The target is phospholipase A2 inhibitor and Ly6/PLAUR domain-containing protein-like isoform X1 from Alosa alosa, or possibly one domain of it: MELRMRFVLAMTLISKGLALSCYANQGKPSLGEVKECSKDMVCITQTTGLYFVDNPNSEHVWRDCGPKIVSCVPWSWSNGMRTVTGNTSCCETELCNNKNDSLPAKIPLGDPNGRKCYTCVEKGCTSQMECFADQTHCLTVDNQKGCATESACNLLSAQSFAKMSCCNSTDLCNSVNDITQNLLPLILMSLGLISYLF

The starting design is a minibinder of 76 residues: DEDDDEREERLRRQARKAVPVMSFLLGVDDDDEDKEELREALVEFAKRKNAELNPVFVAGFAFALQDELERVRRRR

Backbone model:
Amino acid sequence: MELRMRFVLAMTLISKGLALSCYANQGKPSLGEVKECSKDMVCITQTTGLYFVDNPNSEHVWRDCGPKIVSCVPWSWSNGMRTVTGNTSCCETELCNNKNDSLPAKIPLGDPNGRKCYTCVEKGCTSQMECFADQTHCLTVDNQKGCATESACNLLSAQSFAKMSCCNSTDLCNSVNDITQNLLPLILMSLGLISYLF
Amino acid sequence: DEDDDEREERLRRQARKAVPVMSFLLGVDDDDEDKEELREALVEFAKRKNAELNPVFVAGFAFALQDELERVRRRR
């Protein structure tokens, strides 16, 4: 009874301790404190940066418990003057967000990728910008426009915003006059579908 | 069933959790008045957009939040 009871009690206690613990740094430059996560959460490290044309680069590391998200992948978008980037890493073992992942959230560099989007550098949002790297989409968020990765579009669309749109159908698809650019194809497709079915 | 006062209080709690990330990204000083301005900007942004403030995703709105912070500062 003695040894077998101790093993059974130990296995029972181990089962009760299945809640995941992560580091939570509250935005400070450290690993932070240990936090017991809610059910169905993972450990997250997100390195973010806001970059300017004239440098310097700055980066911030966020560690916390967070929901399982569909894509723990790099994301970025650029508004014609600045670029915001994020590199999100997810893991599901005890205190696994302990690495200083040297994933610099740097500006995606290289040649223009061939996509062009509107930007709001000037009032009226009629300026154009070239996109870089994997920023293959045109984005509008509030009064800001620019180039974005698909992953940035997915990240931002997970929020319920009335003034967020992302497109890759054509160059410059994020126009100022949204009703003629964003809704007309949907109206035409709806009318076409109705005609086809009836 | 949440009324406007309850929603605003919830957004204020969310904003407090987002302030460390956004104060770093937007270059807000670590004094009480500047942090309160940022918290107000976060709440006003979320109210205008009918949105939640999730600290993990809030960095994606950095440009819009910078504009909102400037609007809050001009009112003061």

The site is built largely from strands. Binder helix 1 lies against target Thr48, Gly49 and His60, and helix 2 faces target Asp142 and Phe161. The following loop passes target Ile44, Gln46 and Leu155 on its way to helix 3, which sits among target Trp77, Val84 and Val141. All structures and effects on binding described here are a prediction model's best guesses, not measurements.

Round 1 combines Ala51Val and Glu52Arg in the loop with Phe63Pro in helix 3, and is predicted to weaken binding greatly. Binder Phe63 normally nestles among target Leu50, Trp77, Asn79, Arg82, Thr83, Val84 and Gln144, but the variant cannot be placed reliably on the target. Proline removes the ring and may distort the helix, although the loop changes could share the blame. The starting sequence remains the working design.

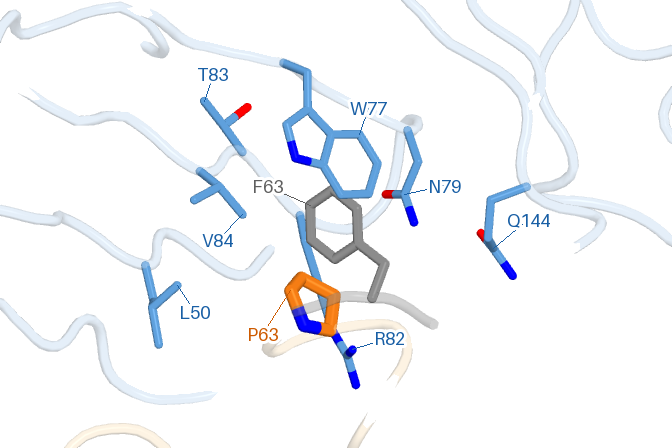
Phe63Pro near target Leu50, Trp77 and Val84, with the old side chain gray, the new one orange and target residues blue. Here and below, any dashes link polar atoms that lie close in one sampled model; only those that persist from model to model count as bonds in the text.

Round 2, with Asn54His and Phe63Tyr, underperforms in silico and is dropped. Binder Asn54, in the loop, has no consistent partner to lose, and again no dependable complex emerges. Tyrosine adds only a hydroxyl, which might crowd the space around position 63, but the two changes cannot be judged separately.

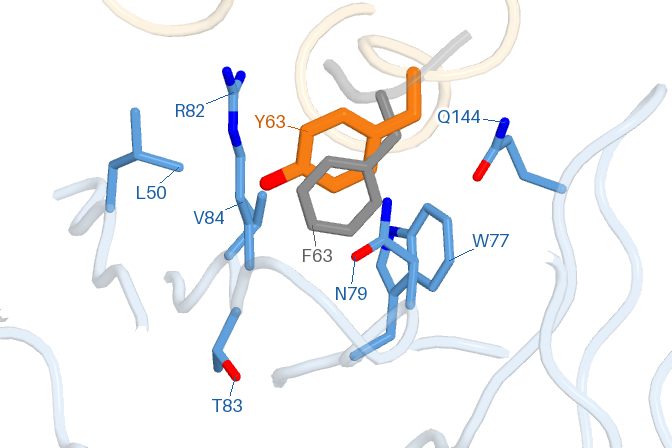
Phe63Tyr among target Leu50, Trp77, Arg82 and Gln144.

In round 3, Val21Arg, Phe24Gln and Ala51Val are together expected to help. In helix 1, position 21 leaves target His60 to rest on target Trp62 and form a salt bridge with target Asp64. Binder Gln24 loses the old ring's contact with target Glu59 but makes hydrogen bonds with target His60 and the backbone of target Gly27. Position 51 shifts from target Phe161 to Ser160. The new polar pairings plausibly contribute, and all three changes enter the working design.

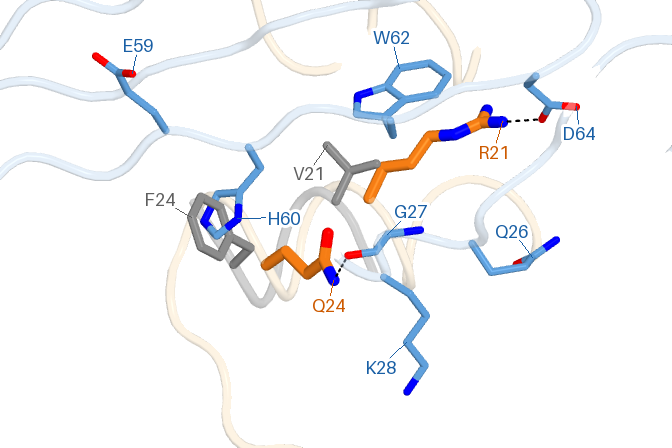
Phe24Gln and Val21Arg beside target Gly27, His60, Trp62 and Asp64.

Round 4 makes the single change Phe63Ser, which underperforms badly in silico. A small polar side chain replaces the ring lying against target Leu50, Trp77 and Val84, and the binder's placement becomes uncertain. Because nothing else changes, this is good evidence that the phenylalanine is an anchor, probably through burial of its nonpolar surface.

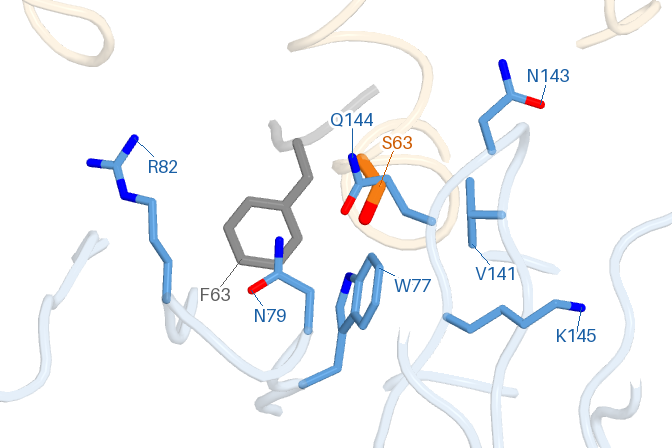
Phe63Ser, laid onto the earlier design's pose, near target Trp77, Asn79 and Gln144.

Arg21Asp, in round 5, is predicted to weaken binding. The aspartate finds hydrogen bonds to target Gly27 and Trp62, but the salt bridge to target Asp64 disappears and binder Gln24 loses its hold on target Gly27. A negative charge probably sits poorly near that acidic target residue, so the arginine stays.

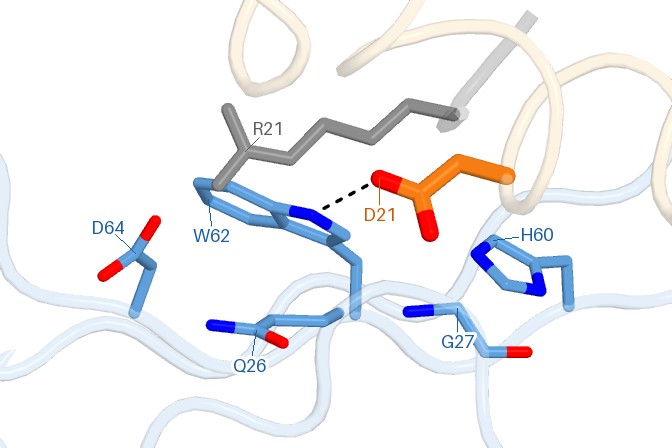
Arg21Asp with target Gly27, Trp62 and Asp64.

Round 6 pairs Phe57Val with Ala64Pro and outperforms the working design in silico. In the loop, the smaller valine keeps target Leu155 and Gln159 while giving up target Val70. In helix 3, alanine touches only target Asp142, whereas proline also reaches target Val141 and Gln144. Proline often disrupts helices, but here its compact ring may improve the fit. Both changes are kept, with their separate contributions unknown.

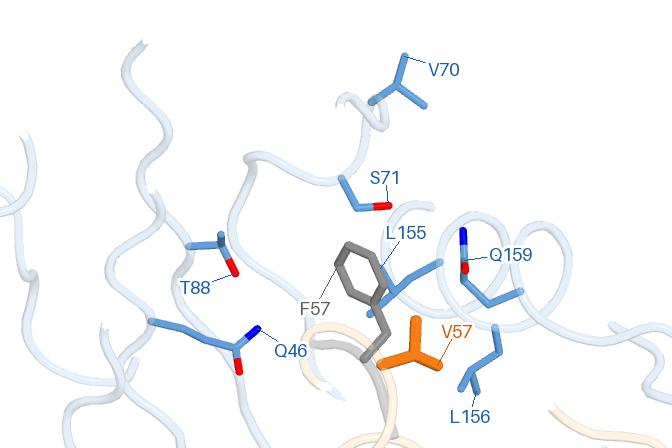
Phe57Val near target Val70, Leu155 and Gln159.

Round 7 brings Gln66Glu, which is predicted to strengthen binding. This helix 3 glutamine only grazes target Leu50 and Arg82, while glutamate forms a salt bridge with that arginine. The two side chains are nearly the same shape, so charge is the likely reason. Binder Arg71 also gains a salt bridge to target Asp142, though binder Gln24 loses a hydrogen bond to target His60. The change is carried forward.

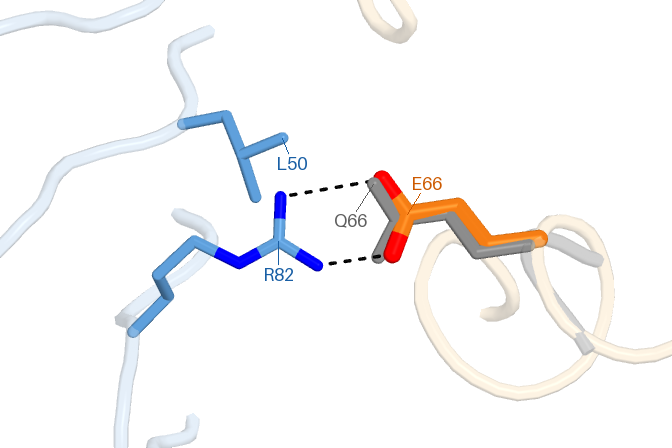
Gln66Glu beside target Leu50 and Arg82.

The loop changes of round 8, Asn50Glu and Asn54Ile, leave predicted binding about the same. Position 50 comes off target Phe161, position 54 settles against target Gln159, and binder Arg21 loses its salt bridge. Gains and losses may simply cancel, and neither change is adopted.

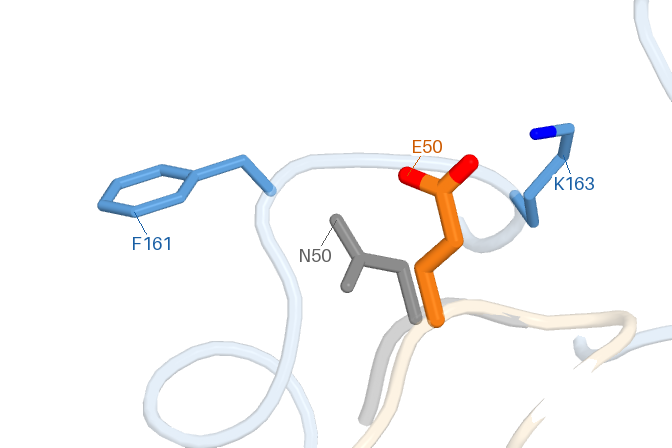
Asn50Glu with target Phe161 and Lys163.

Round 9 tries Gln24Ser, Lys49Tyr and Phe63Met, a set expected to hurt. The shorter serine no longer reaches target Gly27. In helix 2, tyrosine trades the lysine's salt bridge with target Asp178 for a hydrogen bond to target Asp142, and binder Arg21 and Arg48 lose their salt bridges too. Methionine keeps target Trp77 and Val84 but misses target Leu50 and Thr83, suggesting that a flexible chain fills this space less well than a ring. Any of these losses could matter.

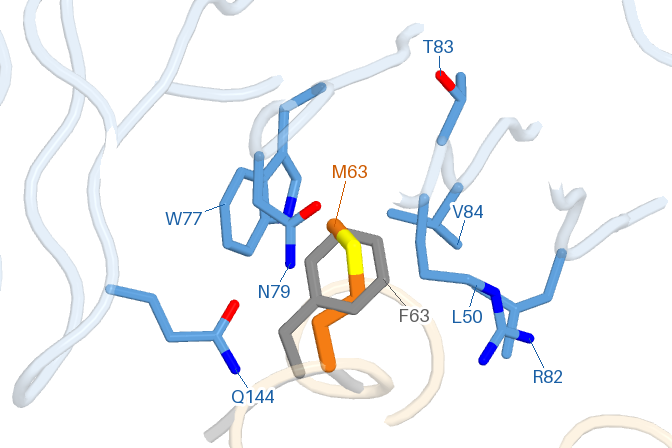
Phe63Met among target Leu50, Trp77, Thr83 and Val84.

With Phe61Lys and Arg71Lys, both in helix 3, round 10 is predicted to weaken binding sharply. Binder Phe61 lies against target Val141, Leu156 and Gln159, whereas its replacement hardly meets the target. Binder positions 71 and 48 both lose salt bridges to target Asp142. A charged group presumably suits the largely nonpolar patch poorly, though the lost bridges may also count.

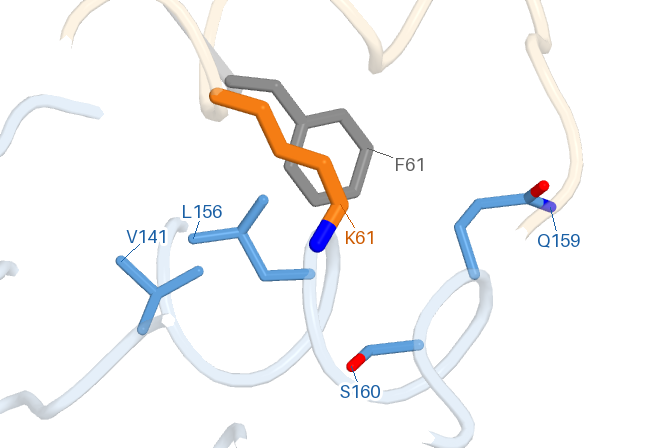
Phe61Lys near target Val141, Leu156 and Gln159.

Val56Arg, in round 11, makes no clear difference in silico and is not kept. This loop position exchanges contact with target Ile44 for a salt bridge to target Asp64 and a hydrogen bond to the backbone of target Cys65, while its own backbone still bonds to target Gln46. The new polar contacts may only repay the lost packing and the cost of shedding water.

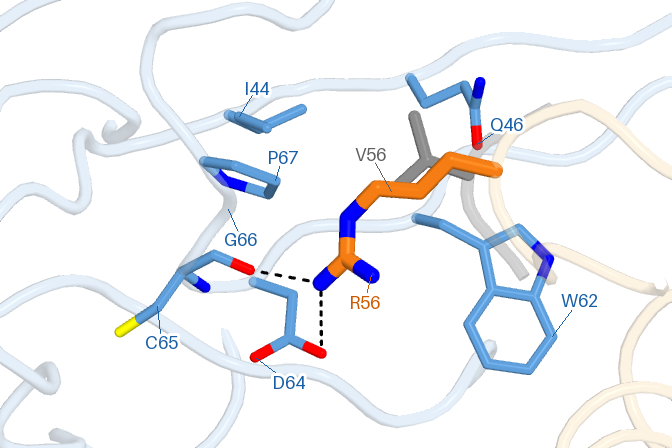
Val56Arg with target Ile44, Gln46, Asp64 and Cys65.

Round 12 combines Lys49Tyr, Val56Ile and Val57Ile, and underperforms in silico. Binder Ile57 keeps the same partners, but Ile56 loses target Ile44 and the backbone hydrogen bond to target Gln46. As in round 9, the tyrosine comes with the loss of the salt bridges from binder positions 48 and 49. That repetition casts suspicion on it, without isolating it.

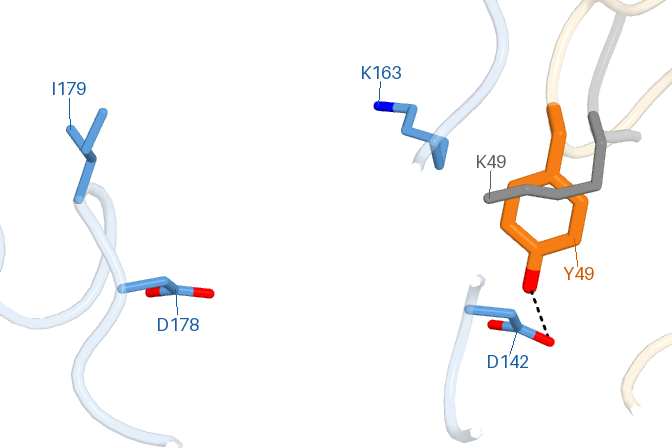
Lys49Tyr beside target Asp142, Lys163 and Asp178.

In round 13, Ala62Arg and Phe63Asn are expected to hurt a great deal. Both original helix 3 residues touch target Val84, and without them no trustworthy arrangement is found. Asparagine, like serine, is probably too small and polar to replace the ring, and a bulky arginine next door may add to the problem.

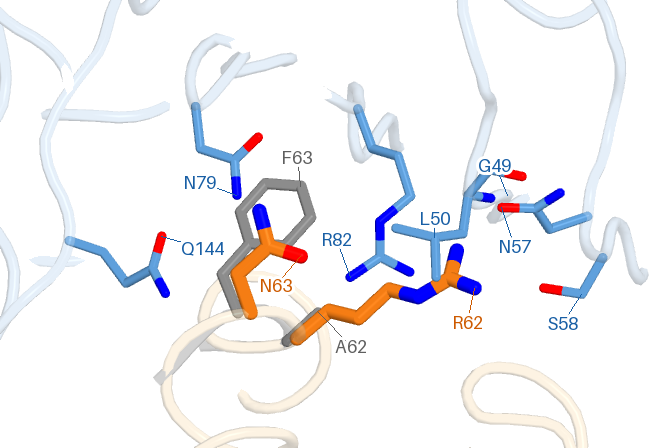
Phe63Asn and Ala62Arg, laid onto the earlier design's pose, near target Leu50, Asn79 and Arg82.

Round 14 introduces Arg21Leu, Val56Trp and Val57Ala, and comes out roughly level in silico. Leucine stays on target Trp62 without the salt bridge, tryptophan moves from target Ile44 and Gln46 to Met41, Gly66 and Pro67, and alanine retains target Leu155 and Gln159. These positions seem tolerant, though opposing effects could be hidden. The working design is unchanged.

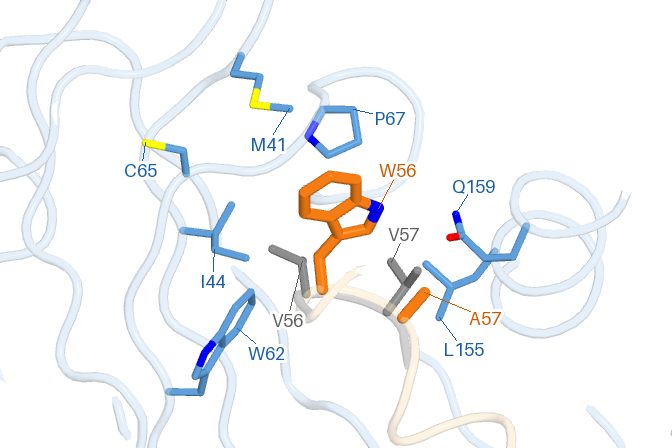
Val56Trp and Val57Ala with target Met41, Pro67, Leu155 and Gln159.

Lys49Ala, Phe61Tyr and Glu66Lys make up round 15, which is predicted to weaken binding severely. The resulting complex is too uncertain to read, so only the old contacts offer clues. Alanine cannot pair with target Asp178, tyrosine brings a hydroxyl toward target Val141 and Leu156, and lysine would set a like charge against target Arg82. Each is a plausible cost.

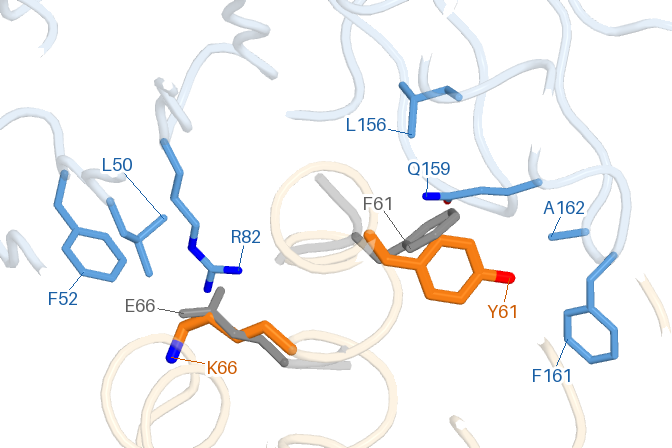
Phe61Tyr and Glu66Lys near target Arg82, Leu156 and Gln159.

Round 16 tests Val57Ala alone, and it is expected neither to help nor to hurt. Alanine touches target Leu155 and Gln159 just as valine does, which suggests that little bulk is needed here. Valine stays.

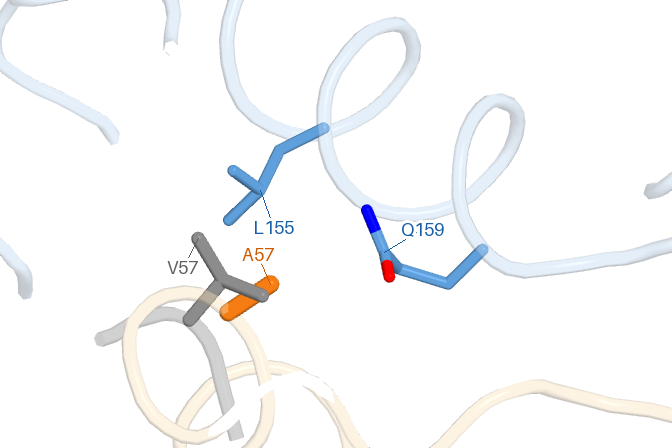
Val57Ala beside target Leu155 and Gln159.

Round 17, with Leu25Phe, Glu52Arg and Phe61Ile, underperforms by a wide margin in silico. In helix 1, the new ring adds target Thr48 and Val84 but loses a backbone hydrogen bond to target Ser58. Position 52 swaps its backbone pairing with target Gln159 for a hydrogen bond to target Ala158. Position 61 leaves target Val141, Leu156 and Gln159 for Phe161, hinting that shape matters there as well as hydrophobicity, although the causes are entangled.

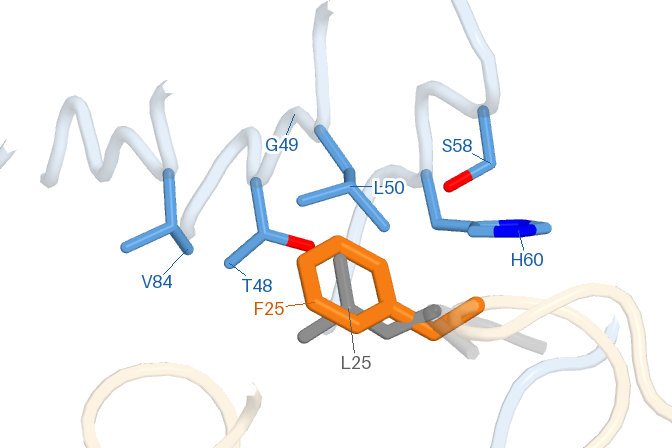
Leu25Phe among target Thr48, Leu50, Ser58 and Val84.

Phe61Trp, in round 18, is predicted to weaken binding. The larger ring keeps target Leu156 and Gln159 but loses target Val141, and the backbone hydrogen bonds from binder Leu25 and Glu52 to the target disappear. Tryptophan may nudge the binder out of position, at a cost not repaid by separating the like charges of binder Glu68 and target Asp142.

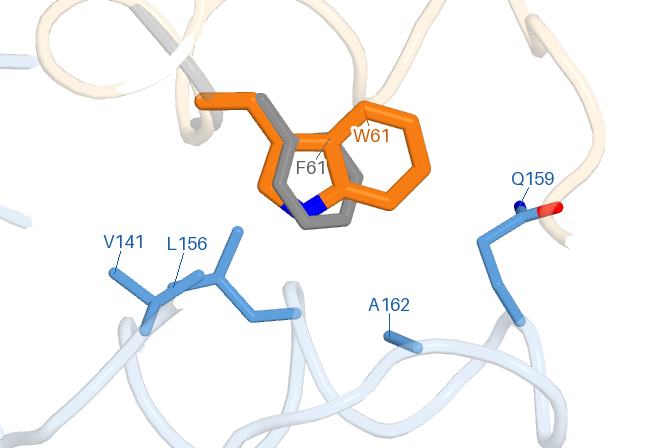
Phe61Trp near target Val141, Leu156 and Gln159.

The best design overall is the working design from round 7, carrying Val21Arg, Phe24Gln, Ala51Val, Phe57Val, Ala64Pro and Gln66Glu. It far outperforms the start in silico, and its interface is modelled with confidence. Its sequence is: DEDDDEREERLRRQARKAVPRMSQLLGVDDDDEDKEELREALVEFAKRKNVELNPVVVAGFAFPLEDELERVRRRR

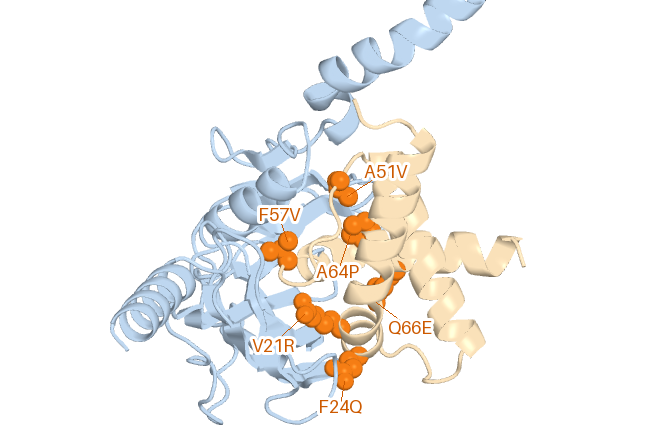
The final complex, with the target pale blue, the binder pale orange and side chains that differ from the start as orange spheres.

Against this target, the predictions favor a binder anchored by two phenylalanines in helix 3: Phe63 against target Leu50, Trp77 and Val84, and binder Phe61 against target Val141 and Leu156. Every variant that replaces either one underperforms, though only Phe63Ser and Phe61Trp are tested alone.

Around those rings they favor complementary charge, most clearly binder Glu66 opposite target Arg82. The best design also pairs binder Arg48 and Arg71 with target Asp142, and binder Lys49 with target Asp178. Binder Arg21, Gln24, Val51 and Pro64 belong to favorable combinations, without individual proof. In the binder's loop, a small nonpolar residue suffices at 57, and 56 accepts arginine without gain. The modelled results argue against an acid at binder position 21, against giving up the helix 2 salt bridges or the backbone hydrogen bonds, and above all against replacing either phenylalanine, even with another aromatic residue.